A glutamate on a helix of this Peptostreptococcus metallophosphoesterase stood out in the binding site, because the starting nanobody met it with hydrogen bonds, packing and a salt bridge at once. The structures and binding outcomes described here were all computed rather than measured.

Target sequence: MIYITGDIHGWEGIGTRLSYSKNKTREKLNENDLLIVLGDFGVVWNGNKADNYWLDWLNNKPFTTLFIDGNHENFNLLNQYPIAKFKGGKVHKIRDNVLHLMRGEIFEIEGKSFFCMGGAESIDKVYRKENISWWKEELPNYRELTNGLESLSECNNKVDYILTHCFIKDFENSIFNRAYDNYLLDYFNDIKINVKYDKWFFGHYHKDLEYDEKHVCVYKKIIRLD

Starting nanobody: QVQLQESGGGLVQPGGSLRLSCAASGLTIRNKTMSWYRQAPGKERELVATTSNSGGSTQYADSVKGRFTISRDNAKNTVSLQMNSLKPEDTAVYYCNLQLQLGSFPINYWGQGTQVTVSS

Folding the sequences together gives this model.
């Protein structure tokens, strides 16, 4: 079974959301299950003993943890992990059971296709230090955006699911009541218009909200895909 | 990595024929717009022929209509240009082009080109 959740933000989110001892009313995930985190994973951050403890904790779970990147990742550390193939797409292998779904890749999981594009723009980057607490790599570069279009074109611009961290400009305007403009939101709007899909799941906005029948914002809920 | 490789250029006399071929790798040509362009010395690159992603639509520059035929082979991942009744003004470097477009985000891939020279 495939399960989806939103922003974890490191060890606190793991403890409160994923620990069975604190969530005994939720179904226990087994070795046949995959958990996909929709960015702001936050466990590849300091590169210290605390991070490694929680990565190892996840690695020792029976289920596989997959994540796309958000805007709160240490991209310098993330990009140093080895690249491997998983279900037809490229991943960074953080651990055997903890995989980063790379930008612009399509994965074939349980007979369904998943287009993944991590990243988002941080609005508070003026208060942070580059390459310490903020990275320009939080936004996809031209090659990563191009990889997305190449991958989609090979599937005739049709996938079952789209997984992103942020979403489109119209959605951000609807929840922030202000104009936002960056090239990633425009890229996603082009996908919304030109790509066929069943559902699009995204995180980032810290809300559990069905925008409409096809577009779902996920935060603390764990959604089972059937 | 997407690569386009042209072949089939050369020297030919006026009234002769050539067949250009473009092999694509790294991306399938099925359902993509494929085109041939040419550039003569000191001139701008110009569209010669295009075949749409729908498979039934072709377009040609007025200067080559009735003489050139674009065709594709999706199984071999190639596009070809049959050039008949060649004239000295057809002398140019011929480029294969593959276009991806998603809304406002266009991507063009180009081959290195193949020289066609028509002279007596």
């Amino acid at each position: 079974m495939i399960y989806i959740t939103g922003d974890i933000h490191g060890w606190e989110g793991i403890g409160t959301r994923l620990s069975y001892s604190k969530n005994k009313t939720r179904e226990k995930l087994n070795e046949n299950d995959l958990l996909i985190v929709l960015g702001d994973f936050g466990v590849v951050w300091n590169g210290n003993k605390a991070d490694n403890y929680w990565l190892d904790w996840l690695n020792n779970k029976p289920f596989t943890t997959l994540f796309i990147d958000g805007n709160h990742e240490n991209f310098n550390l993330l990009n140093q992990y080895p690249i491997a193939k998983f279900k037809g797409g490229k991943v960074h292998k953080i651990r055997d059971n903890v995989l980063h779904l790379m930008r612009g890749e399509i994965f074939e999981i349980e007979g369904k296709s998943f287009f993944c594009m991590g990243g988002a723009e941080s609005i508070d980057k003026v208060y942070r230090k580059e390459n310490i607490s903020w990275w320009k790599e939080e936004l996809p570069n031209y090659r990563e955006l191009t990889n997305g279009l190449e991958s989609l074109s090979e599937c005739n611009n049709k996938v079952d699911y789209i997984l992103t961290h942020c979403f489109i400009k119209d959605f951000e305007n609807s929840i922030f009541n202000r104009a936002y403009d960056n090239y990633l939101l425009d890229y996603f709007n082009d996908i919304k218009i030109n790509v066929k899909y069943d559902k699009w799941f995204f995180g980032h906005y810290h809300k559990d909200l069905e925008y409409d029948e096809k577009h779902v914002c996920v935060y603390k809920k764990i959604i089972r895909l059937d | 990595q997407v690569q386009l490789q042209e072949s089939g250029g050369g020297l030919v006399q006026p009234g002769g024929s050539l067949r250009l071929s473009c092999a694509a790798s790294g991306l399938t040509i099925r359902n993509k717009t494929m085109s041939w362009y040419r550039q003569a010395p000191g001139k701008e690159r110009e569209l010669v022929a295009t075949t749409s992603n729908s498979g039934g639509s072709t377009q040609y520059a007025d200067s080559v209509k009735g003489r050139f035929t674009i065709s594709r082979d999706n199984a071999k991942n190639t596009v070809s240009l049959q050039m008949n009744s060649l004239k000295p003004e057809d002398t140019a470097v011929y480029y294969c082009n593959l276009q991806l477009q998603l809304g406002s985000f266009p991507i063009n891939y180009w081959g290195q080109g193949t020289q066609v020279t028509v002279s007596s």

Residues are numbered sequentially along each chain, without an antibody numbering scheme. That glutamate, Glu154, was engaged by Leu27, Thr28 and Lys32 of the binder's CDR1, while the binder's Asn31 hydrogen-bonded to target Asn156 in a nearby loop. CDR3 covered a helical surface where the target's Leu149, Tyr187 and Ile191 lay among polar residues such as Thr146, Glu150 and Asp190. Each design was made from the running best, at first the starting nanobody, and compared with it.

## Design 1: position 104

Ser104Thr, in CDR3, improved predicted target engagement relative to the starting nanobody. The serine had hydrogen-bonded to target Asp190 through its backbone and side chain, and the threonine did the same. Threonine keeps the hydroxyl that suits a carboxylate and adds a methyl branch, which may have steadied the loop, though the contacts themselves did not explain the gain. This design became the running best.

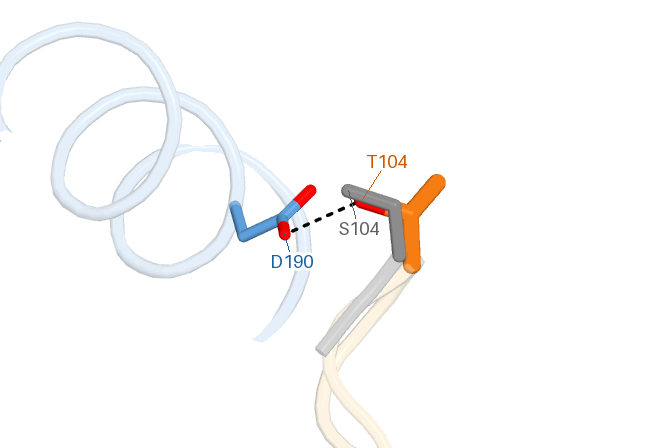
Ser104Thr beside target Asp190, with the old side chain in gray, the new one in orange and target residues in blue. Throughout, dashed lines are the polar contacts of just the one model drawn; the text goes by what most predictions agree on, which may be fewer bonds.

## Design 2: position 54

Introducing Ser54Asp in CDR2 was predicted to leave binding about the same. Neither the serine nor the aspartate made lasting contact with the target, which probably explains why the added negative charge mattered so little. The running best was unchanged.

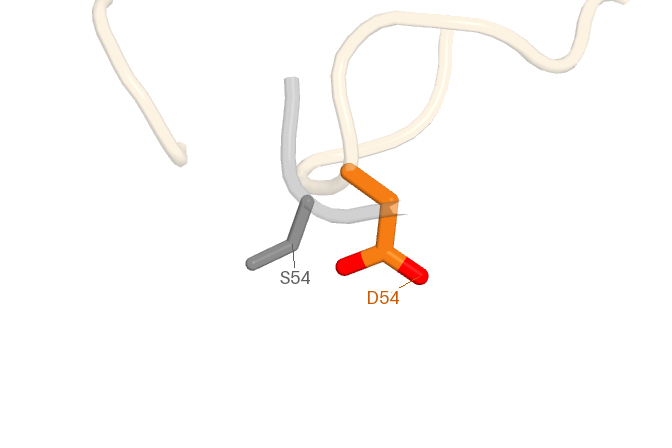
Ser54Asp, with no target residue near enough to be drawn.

## Design 3: positions 54 and 99

The pair Ser54Asp/Gln99Arg was favorable for predicted binding. Neither position 54 in CDR2 nor position 99 in CDR3 touched the target consistently, before or after, so direct contacts offered no explanation.

Since Ser54Asp alone had been neutral, the gain pointed to Gln99Arg, by itself or together with the aspartate. An arginine might have been attracted to this acidic site from a distance, or might have supported the shape of CDR3. Both edits were carried forward.

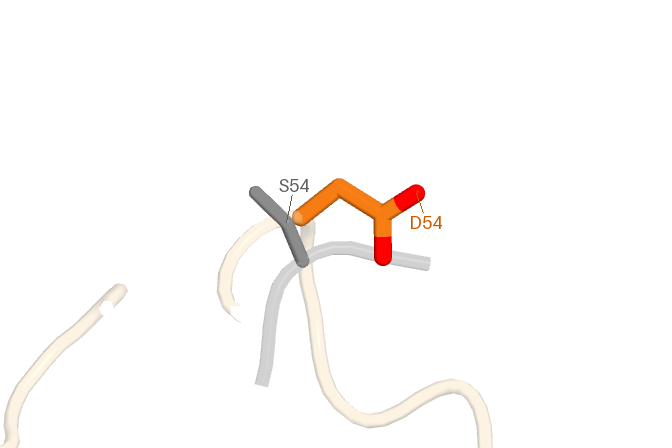
The Ser54Asp edit of this pair, with no target residue within drawing range.

## Design 4: positions 102 and 103

Leu102Lys/Gly103Asn, in CDR3, made the binder far less sticky toward the target in the prediction. Leu102 had rested against the target's Leu149, Asp190, Ile191, Asn194 and Val195, while Gly103 only grazed Asp190 and Asn194. After the edits, the binder could not be placed reliably.

A charged lysine is costly to bury among aliphatic side chains, and replacing glycine restricts how a loop can turn. Either change could have been responsible, and both were dropped.

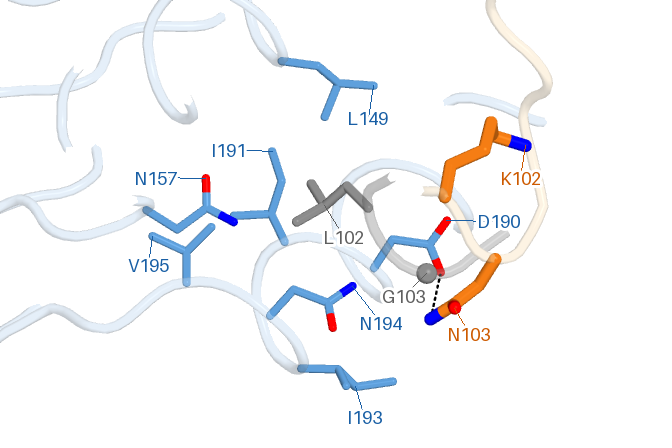
Leu102Lys/Gly103Asn among target residues including Leu149, Asp190, Ile191, Asn194 and Val195.

## Design 5: position 31

With Asn31Glu in CDR1, modelled engagement fell far below that of the running best. The asparagine had hydrogen-bonded to target Asn156, whereas the glutamate variant gave no trustworthy bound structure.

Glutamate is longer, cannot donate a hydrogen bond from its charged side chain, and brings negative charge to a loop that binds the target's Glu154. This suggested that a short, neutral amide suited the position better, and Asn31 stayed.

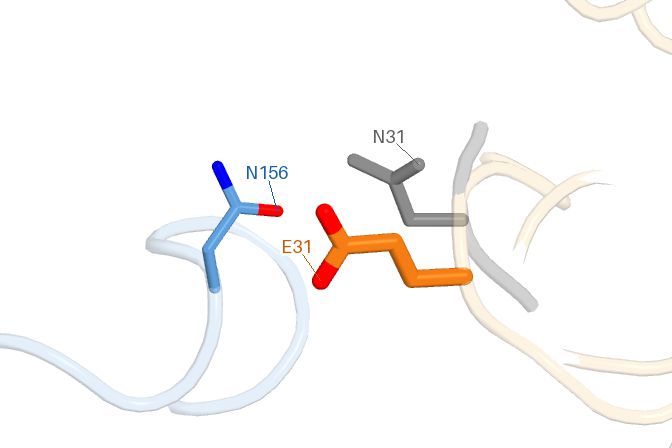
Asn31Glu next to target Asn156.

## Design 6: positions 31 and 32

Introducing Asn31Ser/Lys32Tyr in CDR1 was predicted to lower binding sharply. Asn31 had supplied the hydrogen bond to target Asn156, and Lys32 the salt bridge to Glu154. With both replaced, the binder's position became uncertain.

Serine may have been too short to reach the asparagine's partner, and tyrosine has no positive charge to offer a glutamate. Their separate effects could not be told apart, and neither edit was kept.

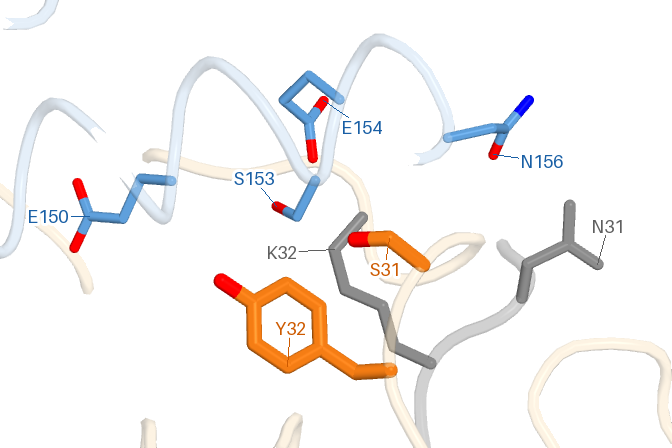
Asn31Ser/Lys32Tyr, overlaid on the earlier design's pose, near target Glu150, Ser153, Glu154 and Asn156.

## Design 7: positions 102 and 109

Leu102Gln/Tyr109His, both in CDR3, was strongly unfavorable for computed binding. The leucine had filled the patch around target Leu149 and Ile191, and the tyrosine had hydrogen-bonded to Glu150. No dependable arrangement of the complex emerged for the variant.

Glutamine is uncharged, but it still brings a polar group to a largely greasy patch. Histidine can form hydrogen bonds, though with less reach than tyrosine. Either mismatch might have explained the loss, and the running best stood.

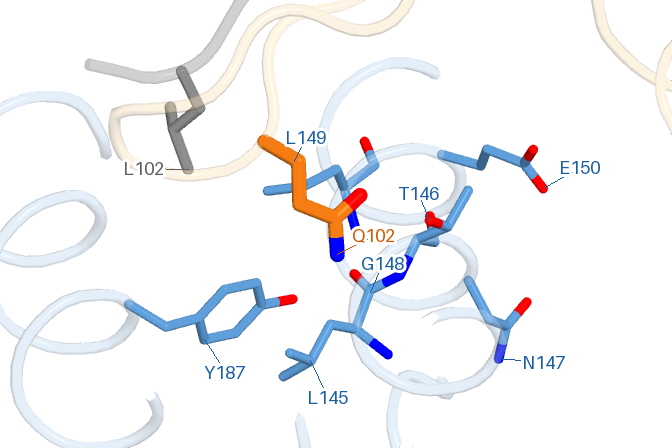
Leu102Gln, superimposed on the earlier design's pose, with target residues including Thr146, Leu149, Glu150 and Tyr187.

## Design 8: positions 32 and 102

Lys32Asn/Leu102Lys left the binder much less sticky in the model. The pair removed both the CDR1 salt bridge to target Glu154 and the CDR3 leucine that lay against Leu149 and Ile191, and the new contacts could not be established with confidence.

Every design that put a polar residue at position 102 had now fared badly, which suggested a need for a hydrophobic side chain. Each had also carried a second edit, however, so the leucine's role was never isolated. These edits were discarded.

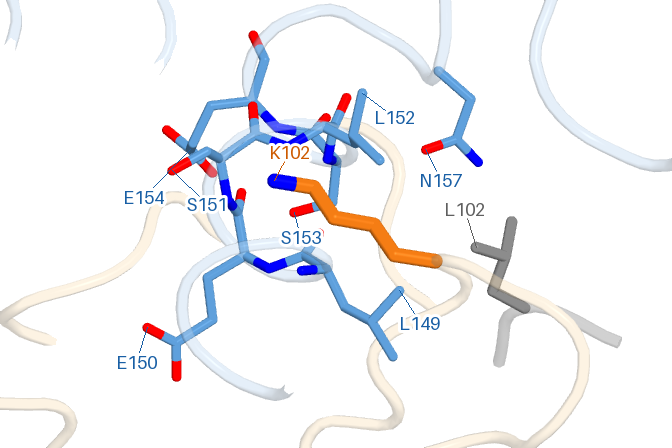
Leu102Lys, laid onto the earlier design's pose, with target residues including Leu149, Glu150, Ser153 and Glu154.

## Design 9: position 107

Ile107Val, in CDR3, raised predicted engagement above that of the running best. Isoleucine had packed against target Thr146 and Leu149, and the shorter valine kept only Thr146. Elsewhere, the binder's Leu100 gained contact with Leu149, while Leu102 picked up Tyr187 and let go of Asn194.

Valine preserves isoleucine's branched, nonpolar character with one carbon fewer. The smaller side chain may have let the loop settle more comfortably against the helices. The edit was carried forward.

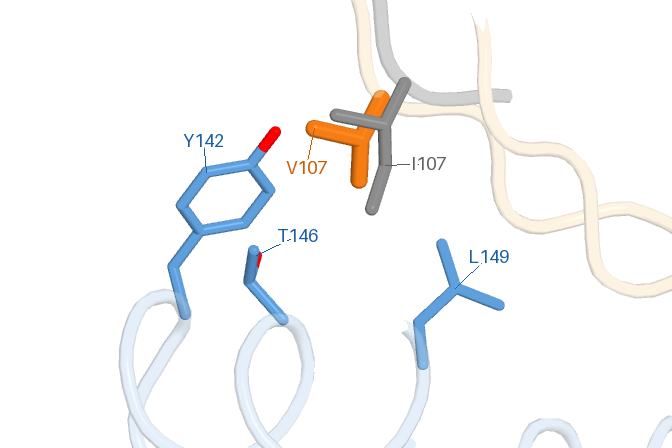
Ile107Val facing target Tyr142, Thr146 and Leu149.

## Design 10: positions 104 and 106

Introducing Thr104Ser/Pro106Arg in CDR3 was predicted to raise binding. The restored serine hydrogen-bonded to target Asp190 as the threonine had, and Arg106, like the proline, merely brushed Tyr142. The binder's Phe105, between the edited positions, gained packing against Thr146.

Removing proline may have freed the backbone to seat the phenylalanine, and arginine's charge may have suited the acidic surface. Neither edit was tested alone in this background, so the gain belonged to the pair, which entered the running best.

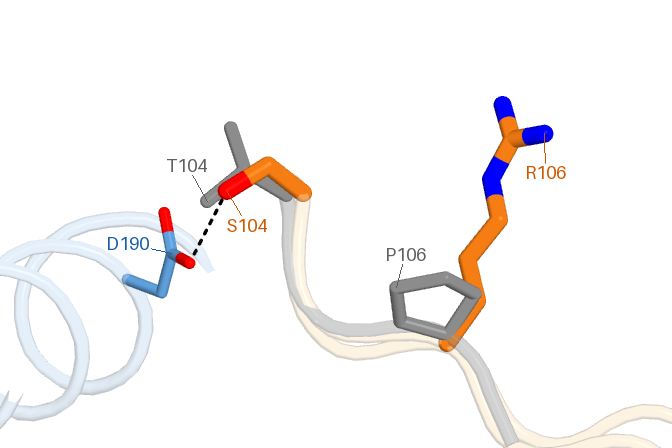
Thr104Ser/Pro106Arg, shown with target Asp190.

## Design 11: position 27

Leu27Ser, in CDR1, was unfavorable for modelled binding. Leucine had lain against target Glu150 and Glu154, whereas serine made a hydrogen bond to Glu154 in place of that packing. The binder's Leu102 also lost contact with Leu149.

Glutamates have nonpolar stems that a leucine can cover. An exposed hydrogen bond, which must compete with water, apparently did not make up for losing that fit. Leu27 was retained.

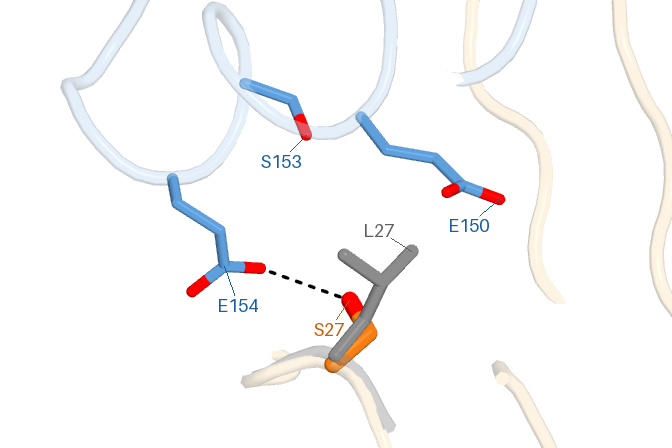
Leu27Ser alongside target Glu150, Ser153 and Glu154.

## Design 12: position 107

Val107Met rendered the binder less sticky in the prediction. In the running best, this CDR3 valine now touched both Thr146 and Leu149 of the target. Methionine kept Thr146 but exchanged Leu149 for Tyr142.

Valine had thus outperformed both isoleucine and methionine. The position seemed to suit a compact side chain, perhaps because longer ones disturbed the seating of the loop. Val107 remained.

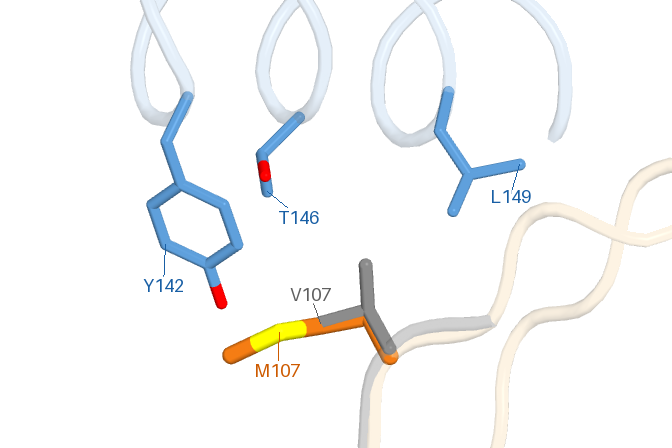
Val107Met with target Tyr142, Thr146 and Leu149.

## Design 13: positions 100 and 103

Leu100Asn/Gly103Leu, in CDR3, greatly reduced computed engagement relative to the running best. Leu100 had packed against target Leu149 and Glu150, and asparagine kept only Leu149. Leu103 leaned on Asp190 and Ile193, where glycine had scarcely reached the target.

The backbones of the binder's Leu102 and Phe105 gained hydrogen bonds to Asn194 and Asp190, respectively. In CDR1, however, Thr28 stopped packing on Glu154, Asn31 lost its bond to Asn156, and Lys32 came away from Ser153. The reshaped CDR3 may have tilted the binder at CDR1's expense. The pair was not kept.

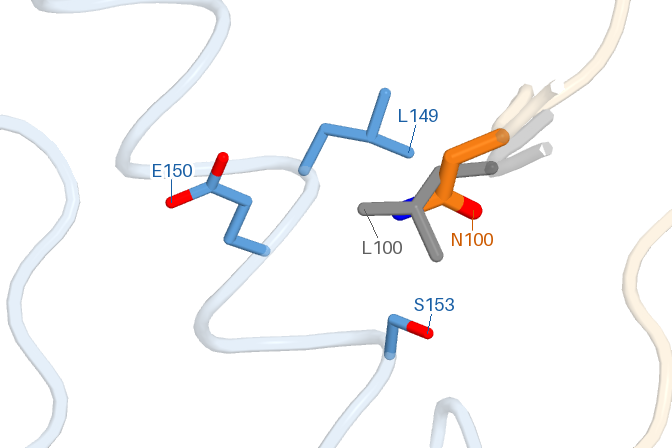
Leu100Asn near target Leu149, Glu150 and Ser153.

## Design 14: position 27

Introducing Leu27Tyr in CDR1 was predicted to lower binding substantially. Tyrosine packed against target Glu150 and Glu154, as leucine had, and also hydrogen-bonded to their backbone. The binder's Lys32 gained a bond to the backbone of Ser153. Yet Thr28 lost its backbone hydrogen bond and its packing with Glu154, and Asn31 lost its bond to Asn156.

The large ring probably displaced its neighbors. With serine seemingly too small and tyrosine too bulky, leucine stayed in place.

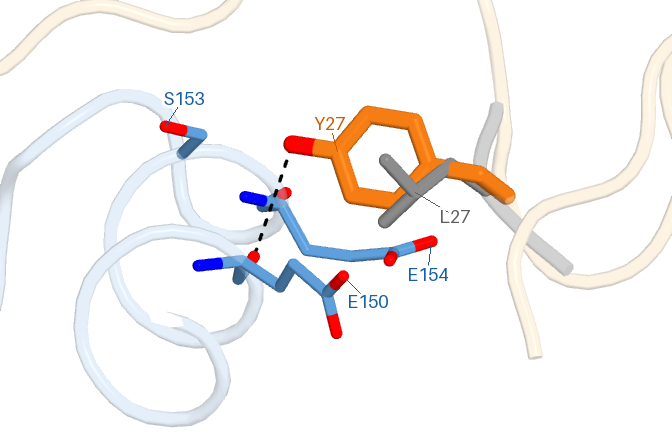
Leu27Tyr against target Glu150, Ser153 and Glu154.

## Design 15: positions 104 and 109

Ser104Trp/Tyr109Leu, in CDR3, was highly unfavorable for predicted binding. Ser104 had hydrogen-bonded to target Asp190 and Tyr109 to Glu150, and the variant yielded no credible binding geometry.

Both edits removed a hydroxyl that had partnered a carboxylate, and tryptophan added considerable bulk where serine and threonine had fitted. Either could have caused the loss, and neither was adopted.

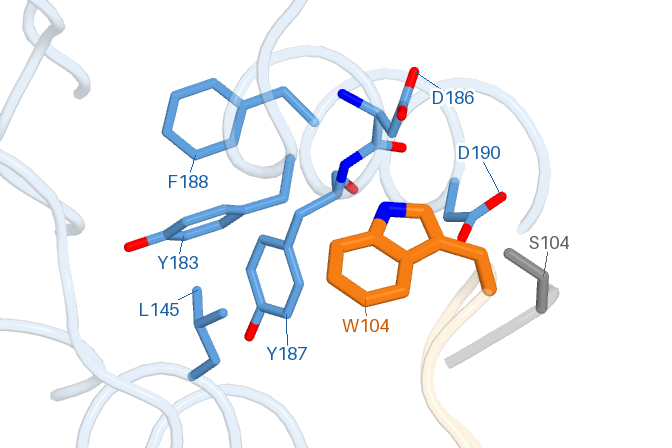
Ser104Trp, placed on the earlier design's pose, among target residues including Tyr183, Asp186, Tyr187 and Asp190.

## What the target wants

Design 10 was the overall best, differing from the start by Ser54Asp/Gln99Arg/Pro106Arg/Ile107Val. Its predicted binding was far better than the starting nanobody's, with moderate confidence in the modelled interface.

Final nanobody: QVQLQESGGGLVQPGGSLRLSCAASGLTIRNKTMSWYRQAPGKERELVATTSNDGGSTQYADSVKGRFTISRDNAKNTVSLQMNSLKPEDTAVYYCNLRLQLGSFRVNYWGQGTQVTVSS

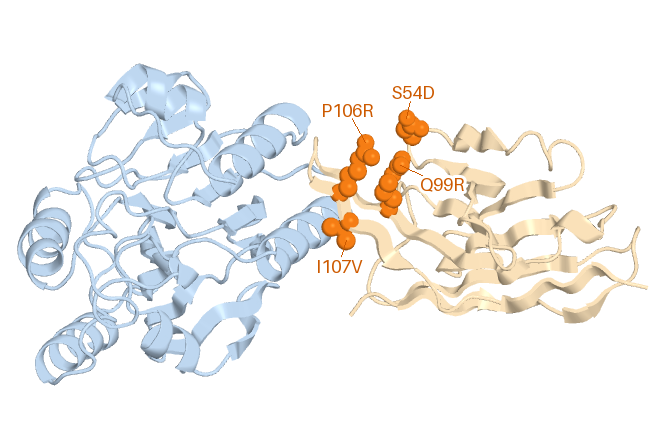
The whole final complex, with the target in pale blue, the binder in pale orange and side chains that differ from the start as orange spheres.

In CDR1, the predictions favored a medium-sized aliphatic residue at position 27, covering target Glu150 and Glu154, and a neutral amide at 31 for Asn156. The best design also kept Thr28 and the positively charged Lys32 against Glu154, although the threonine was never varied and the lysine changed only in pairs.

In CDR3, the predictions favored nonpolar side chains around target Leu149: leucines at 100 and 102 and a compact valine at 107. The unedited Phe105 completed this patch, spreading across Tyr142, Leu145, Thr146, Leu149 and Tyr187. At its edges, the favored designs offered a small hydroxyl residue at 104 for Asp190 and a tyrosine at 109 for Glu150, and kept glycine at 103. Arginines at 99 and 106 accompanied gains without forming close contacts. Apart from position 107 and the serine-to-threonine exchange at 104, this CDR3 evidence came from paired edits.

The predictions argued against negative charge at 31, a tiny or bulky residue at 27 and a long side chain at 107. Less directly, they argued against polar residues at 100 or 102 and bulk at 103 or 104. New contacts were not enough when they came at the cost of CDR1's hold on the target's Glu154 and Asn156.